# Antibody swaps against the helical face of YhbY

This site on YhbY, a bacterial RNA-binding protein involved in ribosome assembly, poses a problem of mixed chemistry. Carboxylates, amides and an arginine lie among aliphatic side chains and a tyrosine, mostly on helices. An antibody Fv has to cover the greasy parts without burying polar groups unpartnered. The structures and outcomes described here all come from computation, not from binding measurements.

Target sequence: MITTKQRSQLKALANTLKPTVIIGKGDLTDNIINEIEVGLYNHEIVKVSALKSCESSARDMCDDVCRVLGCDPVIVVGNRFVVYKPTDKKDFEHLL

Starting Fv: VH: QVQLQQSGPELVKPGASVKISCKASGYTFADHAMSWVKQRPGEGPEWIGRIWPLIDLTSSTGKFKDKATLTADKSSNTAYIHLSSLTSEDSAVYFCARGGHNLFMNYWGQGTTLTVSS VL: DIQMTQSPASLSASVGEAVTITCRLSENVYDLLAWYQQKQGKSPQLLVYRASNLAEGVPSRFSGSGSGTQFSLKINSLQPEDFGTYYCQHNLNSPLTFGGGTKLEIK

Modelled complex:
């Protein structure tokens, strides 16, 4: 679990990110979880946008993603959330 | 030590249903996805789908949508596959396999042989 | 669905030889490819995950390589216990399809 200082560093980066994963009517699906995990592996940080058609809140889906993928919540704002996980990708320059 | 113990072989008639179990030990059952795989004699494995027990999220291949139902009982650390309306095409070995997305399927059950015959 | 083509479908080789098995995919899966070994009557066993990482306990004579749409599994200094069938599998999206297999027989 990341520290308060680490979360603040990641929040600053998160403000500049564009969402790369969009969640629609079906809420979390296996393919959405796959997309987030690929993003975490390649970049360590992923911004997710939940469309208004979702039944679950962005907060609830963020919590579920973090439990399933073992990642940390960075921020939840409106219909968006950001998650972080250090990657084991070789030669990657880590964010923290 | 991670172990996946499947229920024993099944011999059933066409039209019947069967429920195959996969009991997990050696890890926190709810924290990992469980996949199910079908393999007919002389053929390669065929991924059926998986379940994330922590959030009761399931997915399956469209081919198995009306054939297979995946469930999990967190209190008994057991995953299940329920196969319905059985035909001879369903005769196969069925495996459970644990693994997250990054590790693929790194632990496998011993397999359960299903025979559907008249 | 992502189409996966393994080659060769079968091969025979002698103990001590090196063999290479390939997996071609219809779509870019980045490094999201695994290799499994299956002995007759047994469950598949993971050999390689994410293209090039050896699973725990797998001998160093196994190596995986490739990315995108073409991947290879190499077995150096083939041992008698290496006979069996080898499968690739992608993990880009559902369905997580397997290749058709490569049957390896030891002379």
């Amino acid at each position: 679990m990341i520290t308060t200082k680490q979360r603040s560093q990641l929040k600053a980066l998160a403000n500049t990110l564009k969402p790369t994963v969009i969640i629609g009517k079906g809420d979390l699906t296996d393919n959405i979880i796959n997309e987030i995990e690929v993003g975490l592996y390649n970049h360590e940080i992923v911004k997710v946008s939940a469309l208004k058609s979702c039944e679950s809140s962005a907060r609830d889906m963020c919590d579920d993603v973090c439990r399933v993928l073992g990642c940390d919540p960075v921020i939840v704002v409106g219909n968006r959330f950001v998650v972080y996980k250090p990657t084991d990708k070789k030669d990657f320059e880590h964010l923290l | 030590q991670v172990q996946l113990q499947q229920s024993g072989p099944e011999l059933v008639k066409p039209g019947a249903s069967v429920k195959i179990s996969c009991k997990a030990s050696g890890y926190t059952f709810a924290d990992h996805a469980m996949s199910w795989v079908k393999q007919r004699p002389g053929e390669g494995p065929e991924w059926i789908g998986r379940i994330w027990p922590l959030i009761d999220l399931t997915s399956s291949t469209g081919k198995f949508k009306d054939k297979a139902t995946l469930t999990a009982d967190k209190s008994s650390n057991t995953a299940y596959i329920h196969l319905s309306s059985l035909t001879s095409e369903d005769s196969a070995v069925y495996f459970c396999a644990r693994g997250g997305h990054n590790l693929f399927m790194n632990y496998w059950g011993q397999g359960t042989t299903l025979t559907v015959s008249s | 669905d992502i189409q996966m083509t393994q080659s060769p479908a079968s091969l025979s080789a002698s103990v001590g030889e090196a063999v290479t098995i390939t997996c071609r995919l219809s779509e870019n899966v980045y490094d999201l490819l695994a290799w499994y070994q299956q002995k007759q009557g047994k469950s598949p066993q993971l050999l390689v995950y994410r293209a090039s990482n050896l699973a725990e306990g797998v001998p160093s004579r196994f190596s995986g390589s490739g990315s995108g749409t073409q991947f290879s599994l190499k077995i150096n200094s083939l041992q008698p216990e290496d006979f069996g069938t080898y499968y690739c599998q992608h993990n880009l999206n559902s369905p997580l399809t397997f290749g058709g297999g490569t049957k390896l027989e030891i002379k």

Numbering runs sequentially along each chain and follows no antibody scheme. Each candidate is made from, and compared with, the best design so far, called the incumbent.

## Heavy Arg50→Lys / heavy Asn102→His / light Leu96→Ile

This candidate, with swaps in CDR-H2, CDR-H3 and CDR-L3, underperforms in silico. Heavy Lys50 keeps the salt bridge to target Asp30, but heavy His102 only grazes target Glu37, where asparagine makes a backbone hydrogen bond. Neither residue at light 96 holds a steady contact, and light Leu92 loses its backbone hydrogen bond to target Asn34. The missing bonds may explain the loss, though no one swap can be blamed.

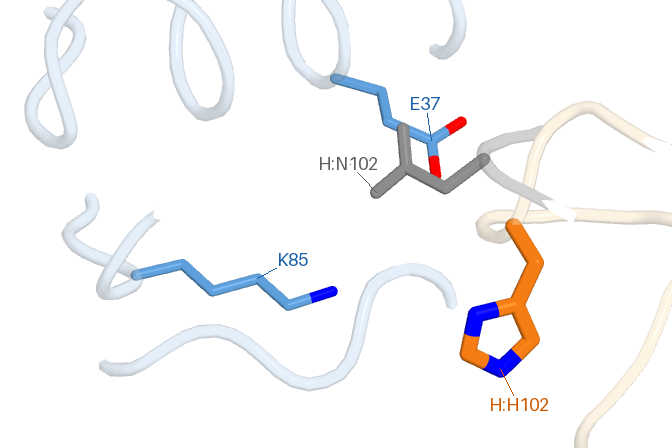
Heavy Asn102→His beside target Glu37 and Lys85, with the old side chain gray, the new one orange and target residues blue. Only one of the repeated predictions is pictured each time, with dashes for its possible hydrogen bonds; the description keeps to bonds found in a majority of the models.

## Light Pro95→Ile

Isoleucine at this CDR-L3 position is computed to be unfavorable. Neither side chain steadily touches the target, yet the pose shifts: light Asp31 lets go of target Tyr41, and light Leu92 loses its bond to target Asn34. Proline restricts the backbone, so it probably helps hold the loop in shape.

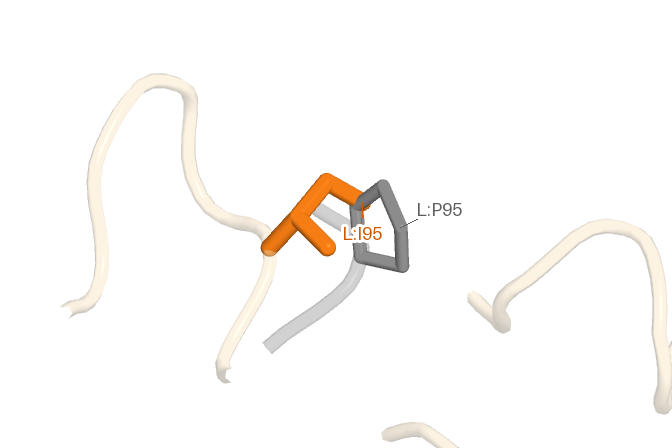
Light Pro95→Ile, with no target residue near enough to draw.

## Heavy His101→Ile

This CDR-H3 swap is computed to be about neutral. Histidine rests against target Leu69, whereas isoleucine finds no lasting contact, so that packing seems to add little at this stage.

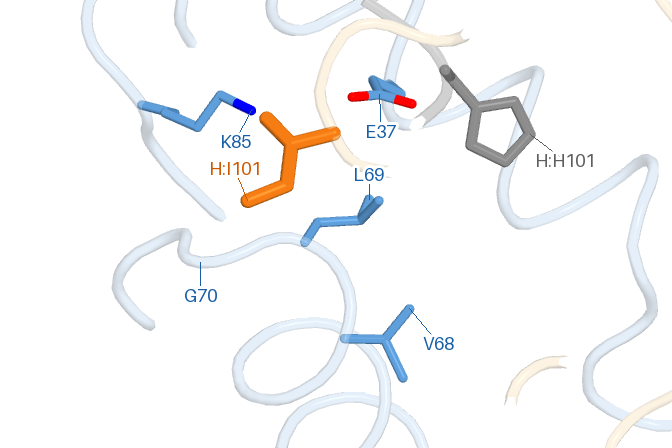
Heavy His101→Ile near target Glu37, Val68, Leu69, Gly70 and Lys85, with the old binder laid onto the new pose.

## Heavy Arg50→Leu / heavy Leu54→Ile / heavy His101→Leu

Together, these swaps underperform in silico by a wide margin. The complex cannot be modelled with confidence, so the new contacts are unknown. In the incumbent, the three positions meet target Asp30, Arg67 and Leu69, respectively. Losing the salt bridge to Asp30 is a plausible cause, since leucine cannot pair with a carboxylate, but the other swaps may contribute.

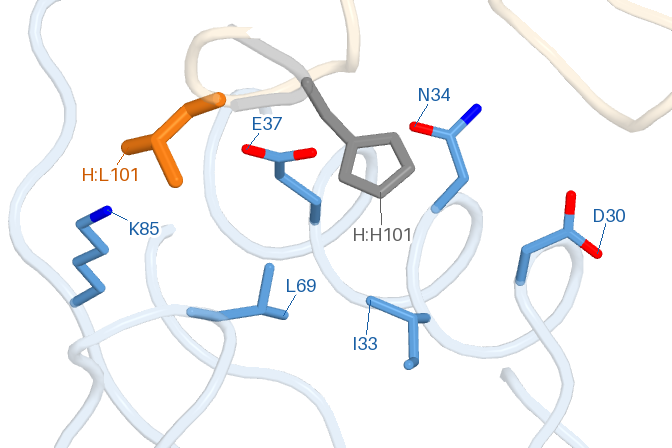
Heavy His101→Leu with target Asp30, Ile33, Asn34, Glu37, Leu69 and Lys85.

## Light Ser94→Thr

Threonine at this CDR-L3 position outperforms serine in silico, and the candidate becomes the incumbent. Serine hydrogen-bonds to target Asp30 and makes a backbone bond to target Asn31. Threonine keeps the backbone bond and trades the Asp30 bond for a second one to Asn31, while heavy Arg50 gains packing against Asp30. The benefit may lie in this local rearrangement more than in any one bond.

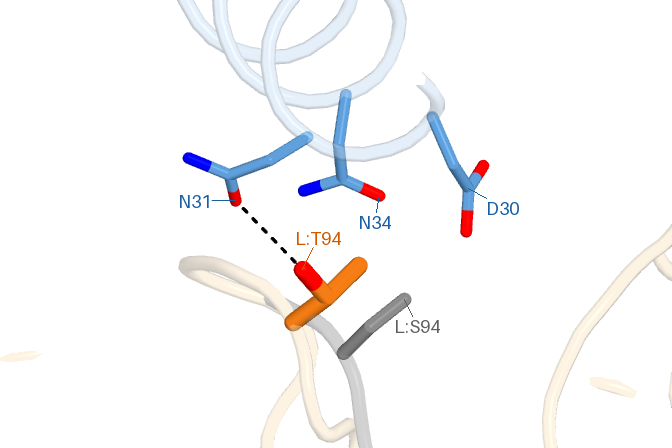
Light Ser94→Thr beside target Asp30, Asn31 and Asn34.

## Light Leu96→Ser

Serine here in CDR-L3 is computed to be strongly unfavorable. Leucine only brushes target Asn34, and serine has no steady contact. The larger losses lie elsewhere: heavy Arg50, heavy Trp52 and light Leu32 stop packing against target Asp30, Leu69 and Tyr41, respectively. Light 96 typically sits where the two chains meet, so leucine probably braces the surrounding loops.

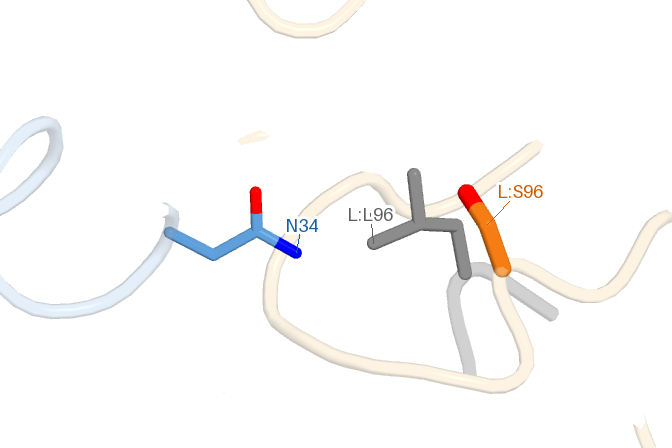
Light Leu96→Ser near target Asn34.

## Heavy Arg50→Ser / heavy Ile55→Met / light Leu32→Ile

This combination across CDR-H2 and CDR-L1 underperforms badly in silico, and no reliable pose emerges. In the incumbent, heavy Arg50 forms a salt bridge with target Asp30 and a hydrogen bond with Asn34. Heavy Ile55 lies against target Asp64 and Val68, and light Leu32 against target Val38 and Tyr41. Removing the arginine's charge is again a suspect, but it is not tested alone.

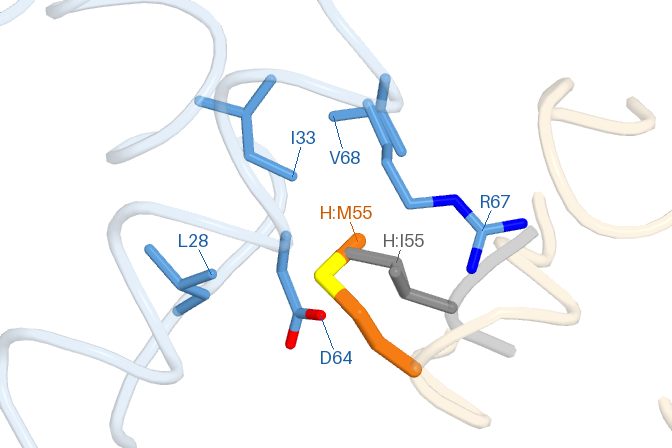
Heavy Ile55→Met among target Leu28, Ile33, Asp64, Arg67 and Val68.

## Light Thr94→Ile

Isoleucine performs about as well as threonine in silico, and the incumbent stays. Both hydrogen bonds to target Asn31 give way to packing against Asp30 and Asn31. The hydroxyl thus appears dispensable, perhaps because the added packing compensates.

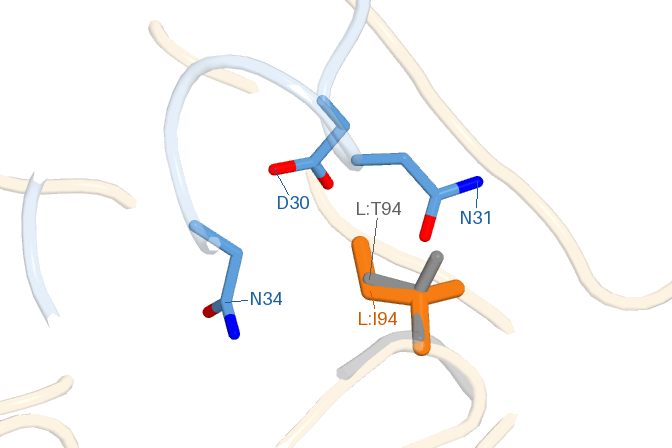
Light Thr94→Ile beside target Asp30, Asn31 and Asn34.

## Light Arg50→Leu

The computed effect of this CDR-L2 swap is negligible. Arginine lies against target Tyr41 and forms a salt bridge with target Asp88, while leucine keeps only the packing. Charge pairs at an interface's edge compete with water, which may be why this one is expendable.

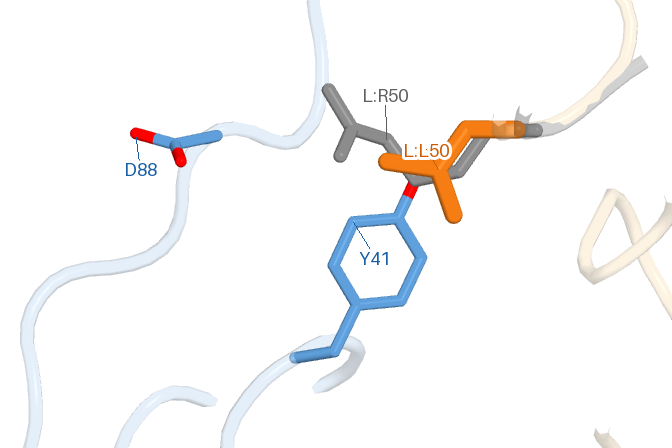
Light Arg50→Leu near target Tyr41 and Asp88.

## Light Asp31→Ser

This CDR-L1 swap is computed to be favorable and is carried forward. Aspartate packs against target Tyr41 and hydrogen-bonds to it, whereas serine hardly reaches it. Across the interface, heavy Asp31 gains packing and a salt bridge with target Arg67, and heavy Leu54 picks up target Asp64. Heavy Trp52, Ile55 and Leu57 each shed a hydrophobic contact. Releasing Tyr41 may let the heavy chain settle better, although the local contacts do not explain the gain.

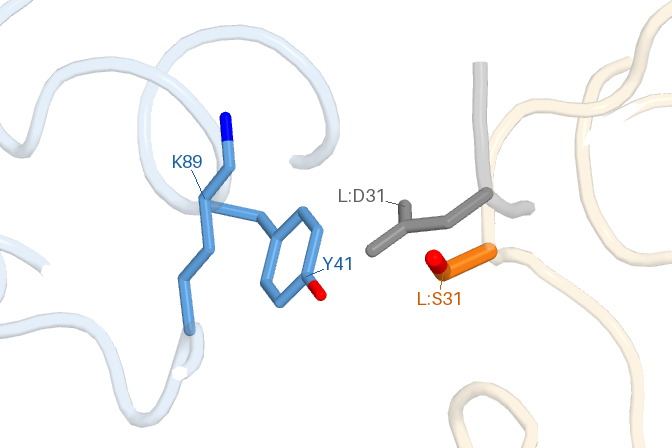
Light Asp31→Ser near target Tyr41 and Lys89.

## Light Thr94→Ser

Restoring serine is computed to make little difference, so threonine stays. The two bonds to target Asn31 disappear, leaving only faint contact with Asp30 and Asn31. Threonine's earlier advantage apparently depends on context and fades once light Ser31 is present.

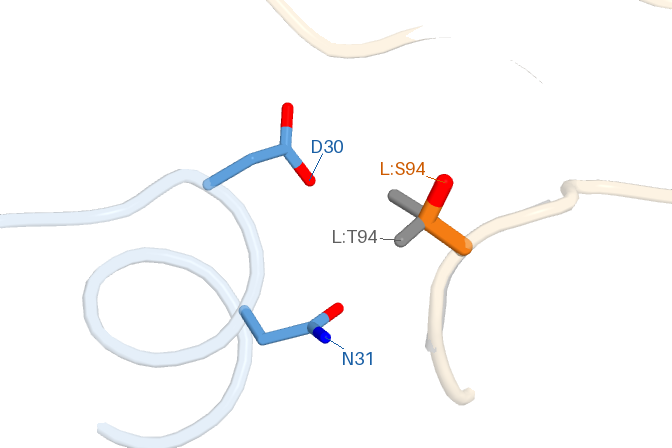
Light Thr94→Ser beside target Asp30 and Asn31.

## Heavy Trp52→His / light Arg50→His / light Thr94→Asn

This trio roughly matches the incumbent in silico and is not kept. In CDR-H2, heavy His52 preserves tryptophan's hydrogen bond to target Asp30 and its packing on Ile33, but the smaller ring misses Val68, which heavy Leu54 also loses. Light His50 still meets target Tyr41 and replaces the Asp88 salt bridge with packing and a hydrogen bond. Light Asn94 gives up the bonds to target Asn31. Gains and losses may be cancelling.

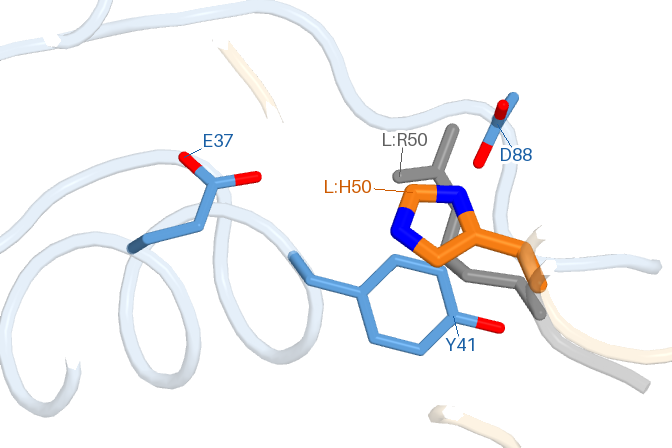
Light Arg50→His with target Glu37, Tyr41 and Asp88.

## Heavy Trp52→Tyr / light Leu32→Asn / light Thr94→Ser

With these three swaps, the candidate outperforms the incumbent in silico and replaces it. Heavy Tyr52 keeps the hydrogen bond to target Asp30 and the packing on Ile33 and Val68, and also packs against Asp30. A ring tipped with a hydroxyl suits a carboxylate beside a greasy patch.

Light Asn32 barely reaches target Glu37 and Val38, where leucine packs on Val38, and light Ser94 drops the bonds to target Asn31. Heavy Arg50 and Leu54 lose packing on target Asp30 and Val68, respectively, and heavy His101 loses a backbone bond to target Lys85. The serine swap is neutral alone, which points to the other two without separating them.

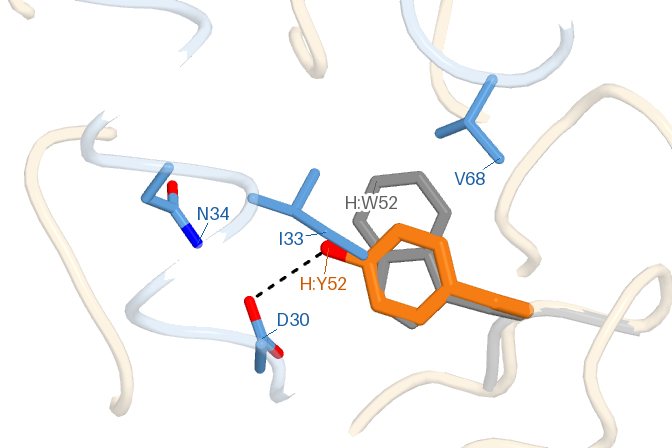
Heavy Trp52→Tyr among target Asp30, Ile33, Asn34 and Val68.

## Heavy Ser59→Arg / heavy His101→Tyr / light Asn53→Phe

These swaps in CDR-H2, CDR-H3 and CDR-L2 are computed to be highly unfavorable, and the pose becomes too uncertain to interpret. Each replaces a hydrogen-bonding residue: heavy Ser59 bonds to target Asp30, light Asn53 to target Asp88, and heavy His101 to the backbone of target Val68 while packing along Val68 to Gly70. All three replacements are larger, so crowding may add to the loss of bonds. Their individual effects are unknown.

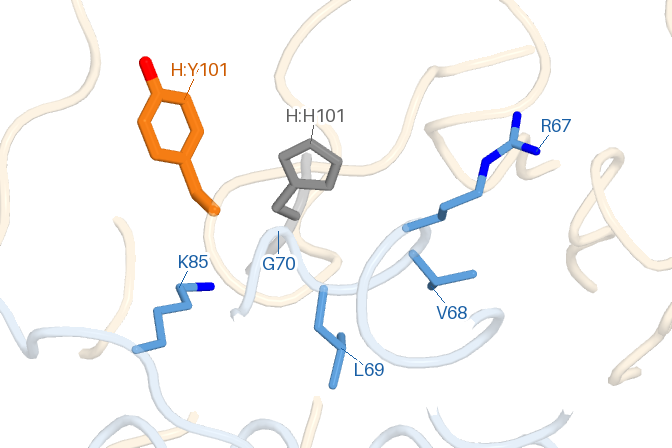
Heavy His101→Tyr near target Arg67, Val68, Leu69, Gly70 and Lys85, with the variant laid onto the earlier design's pose.

## Heavy Leu54→Thr

Threonine at this CDR-H2 position underperforms sharply in silico. Leucine spans target Asp64 and Arg67, but the shorter threonine reaches only Arg67. Heavy Asp31 loses its packing and salt bridge with Arg67, and heavy Ile55 leaves target Leu28. Light Ser94 regains a backbone bond to target Asn31, which does not make up the difference. Leucine's reach over the carbon portions of these charged side chains probably steadies this end of the interface.

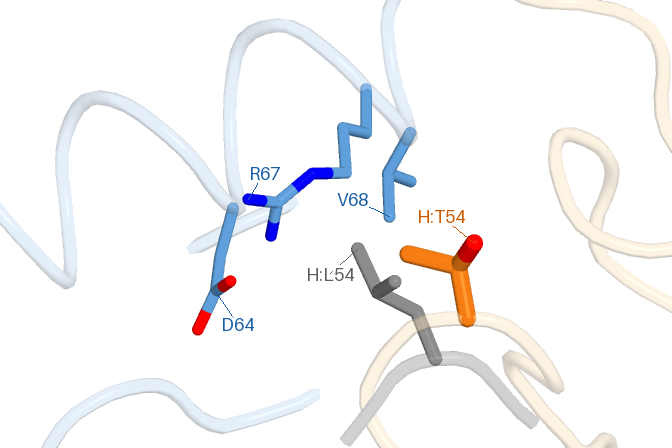
Heavy Leu54→Thr beside target Asp64, Arg67 and Val68.

## The resulting Fv

The best design overall carries heavy Trp52→Tyr / light Asp31→Ser / light Leu32→Asn, with light 94 back at its original serine. It far outperforms the starting Fv in silico, and its interface is predicted with confidence.

Final Fv: VH: QVQLQQSGPELVKPGASVKISCKASGYTFADHAMSWVKQRPGEGPEWIGRIYPLIDLTSSTGKFKDKATLTADKSSNTAYIHLSSLTSEDSAVYFCARGGHNLFMNYWGQGTTLTVSS VL: DIQMTQSPASLSASVGEAVTITCRLSENVYSNLAWYQQKQGKSPQLLVYRASNLAEGVPSRFSGSGSGTQFSLKINSLQPEDFGTYYCQHNLNSPLTFGGGTKLEIK

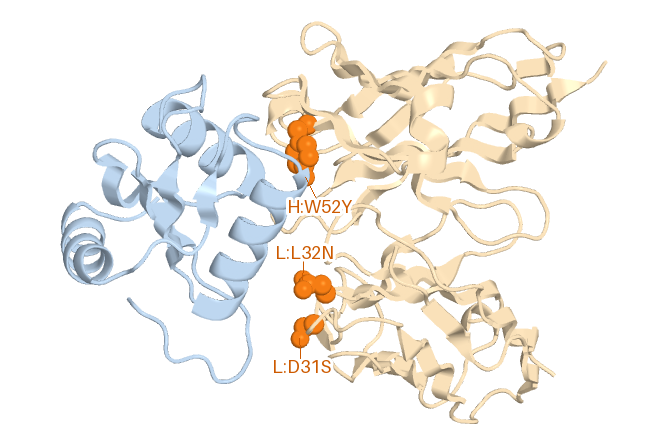
The whole final complex, with the target pale blue, the binder pale orange and side chains that differ from the start shown as orange spheres.

## What this target wants from a binder

The predictions favor an interface carried mainly by the heavy chain, with target Asp30 held by a cation and hydrogen-bond donors: heavy Arg50, Tyr52 and Ser59. At heavy 52, they favor a ring that can both bond to Asp30 and cover target Ile33. On the helix bearing target Asp64 and Arg67, they favor leucine's nonpolar reach at heavy 54, flanked by heavy Ile55 and the salt bridge from heavy Asp31. Heavy His101 and Leu103 cover target Leu69, though the histidine is replaceable by isoleucine in the starting design.

The light chain's contacts look more forgiving. Serine is preferred to aspartate at light 31, light 50 can meet target Tyr41 without a charge, and light 94 accepts polar and nonpolar side chains.

The models argue against shortening heavy Leu54 or light Leu96 to a small polar residue and against replacing light Pro95, even though the last two make little or no target contact. Removing the charge at heavy 50, or adding bulk at heavy 59, heavy 101 and light 53, also looks risky, but that evidence comes only from combined swaps.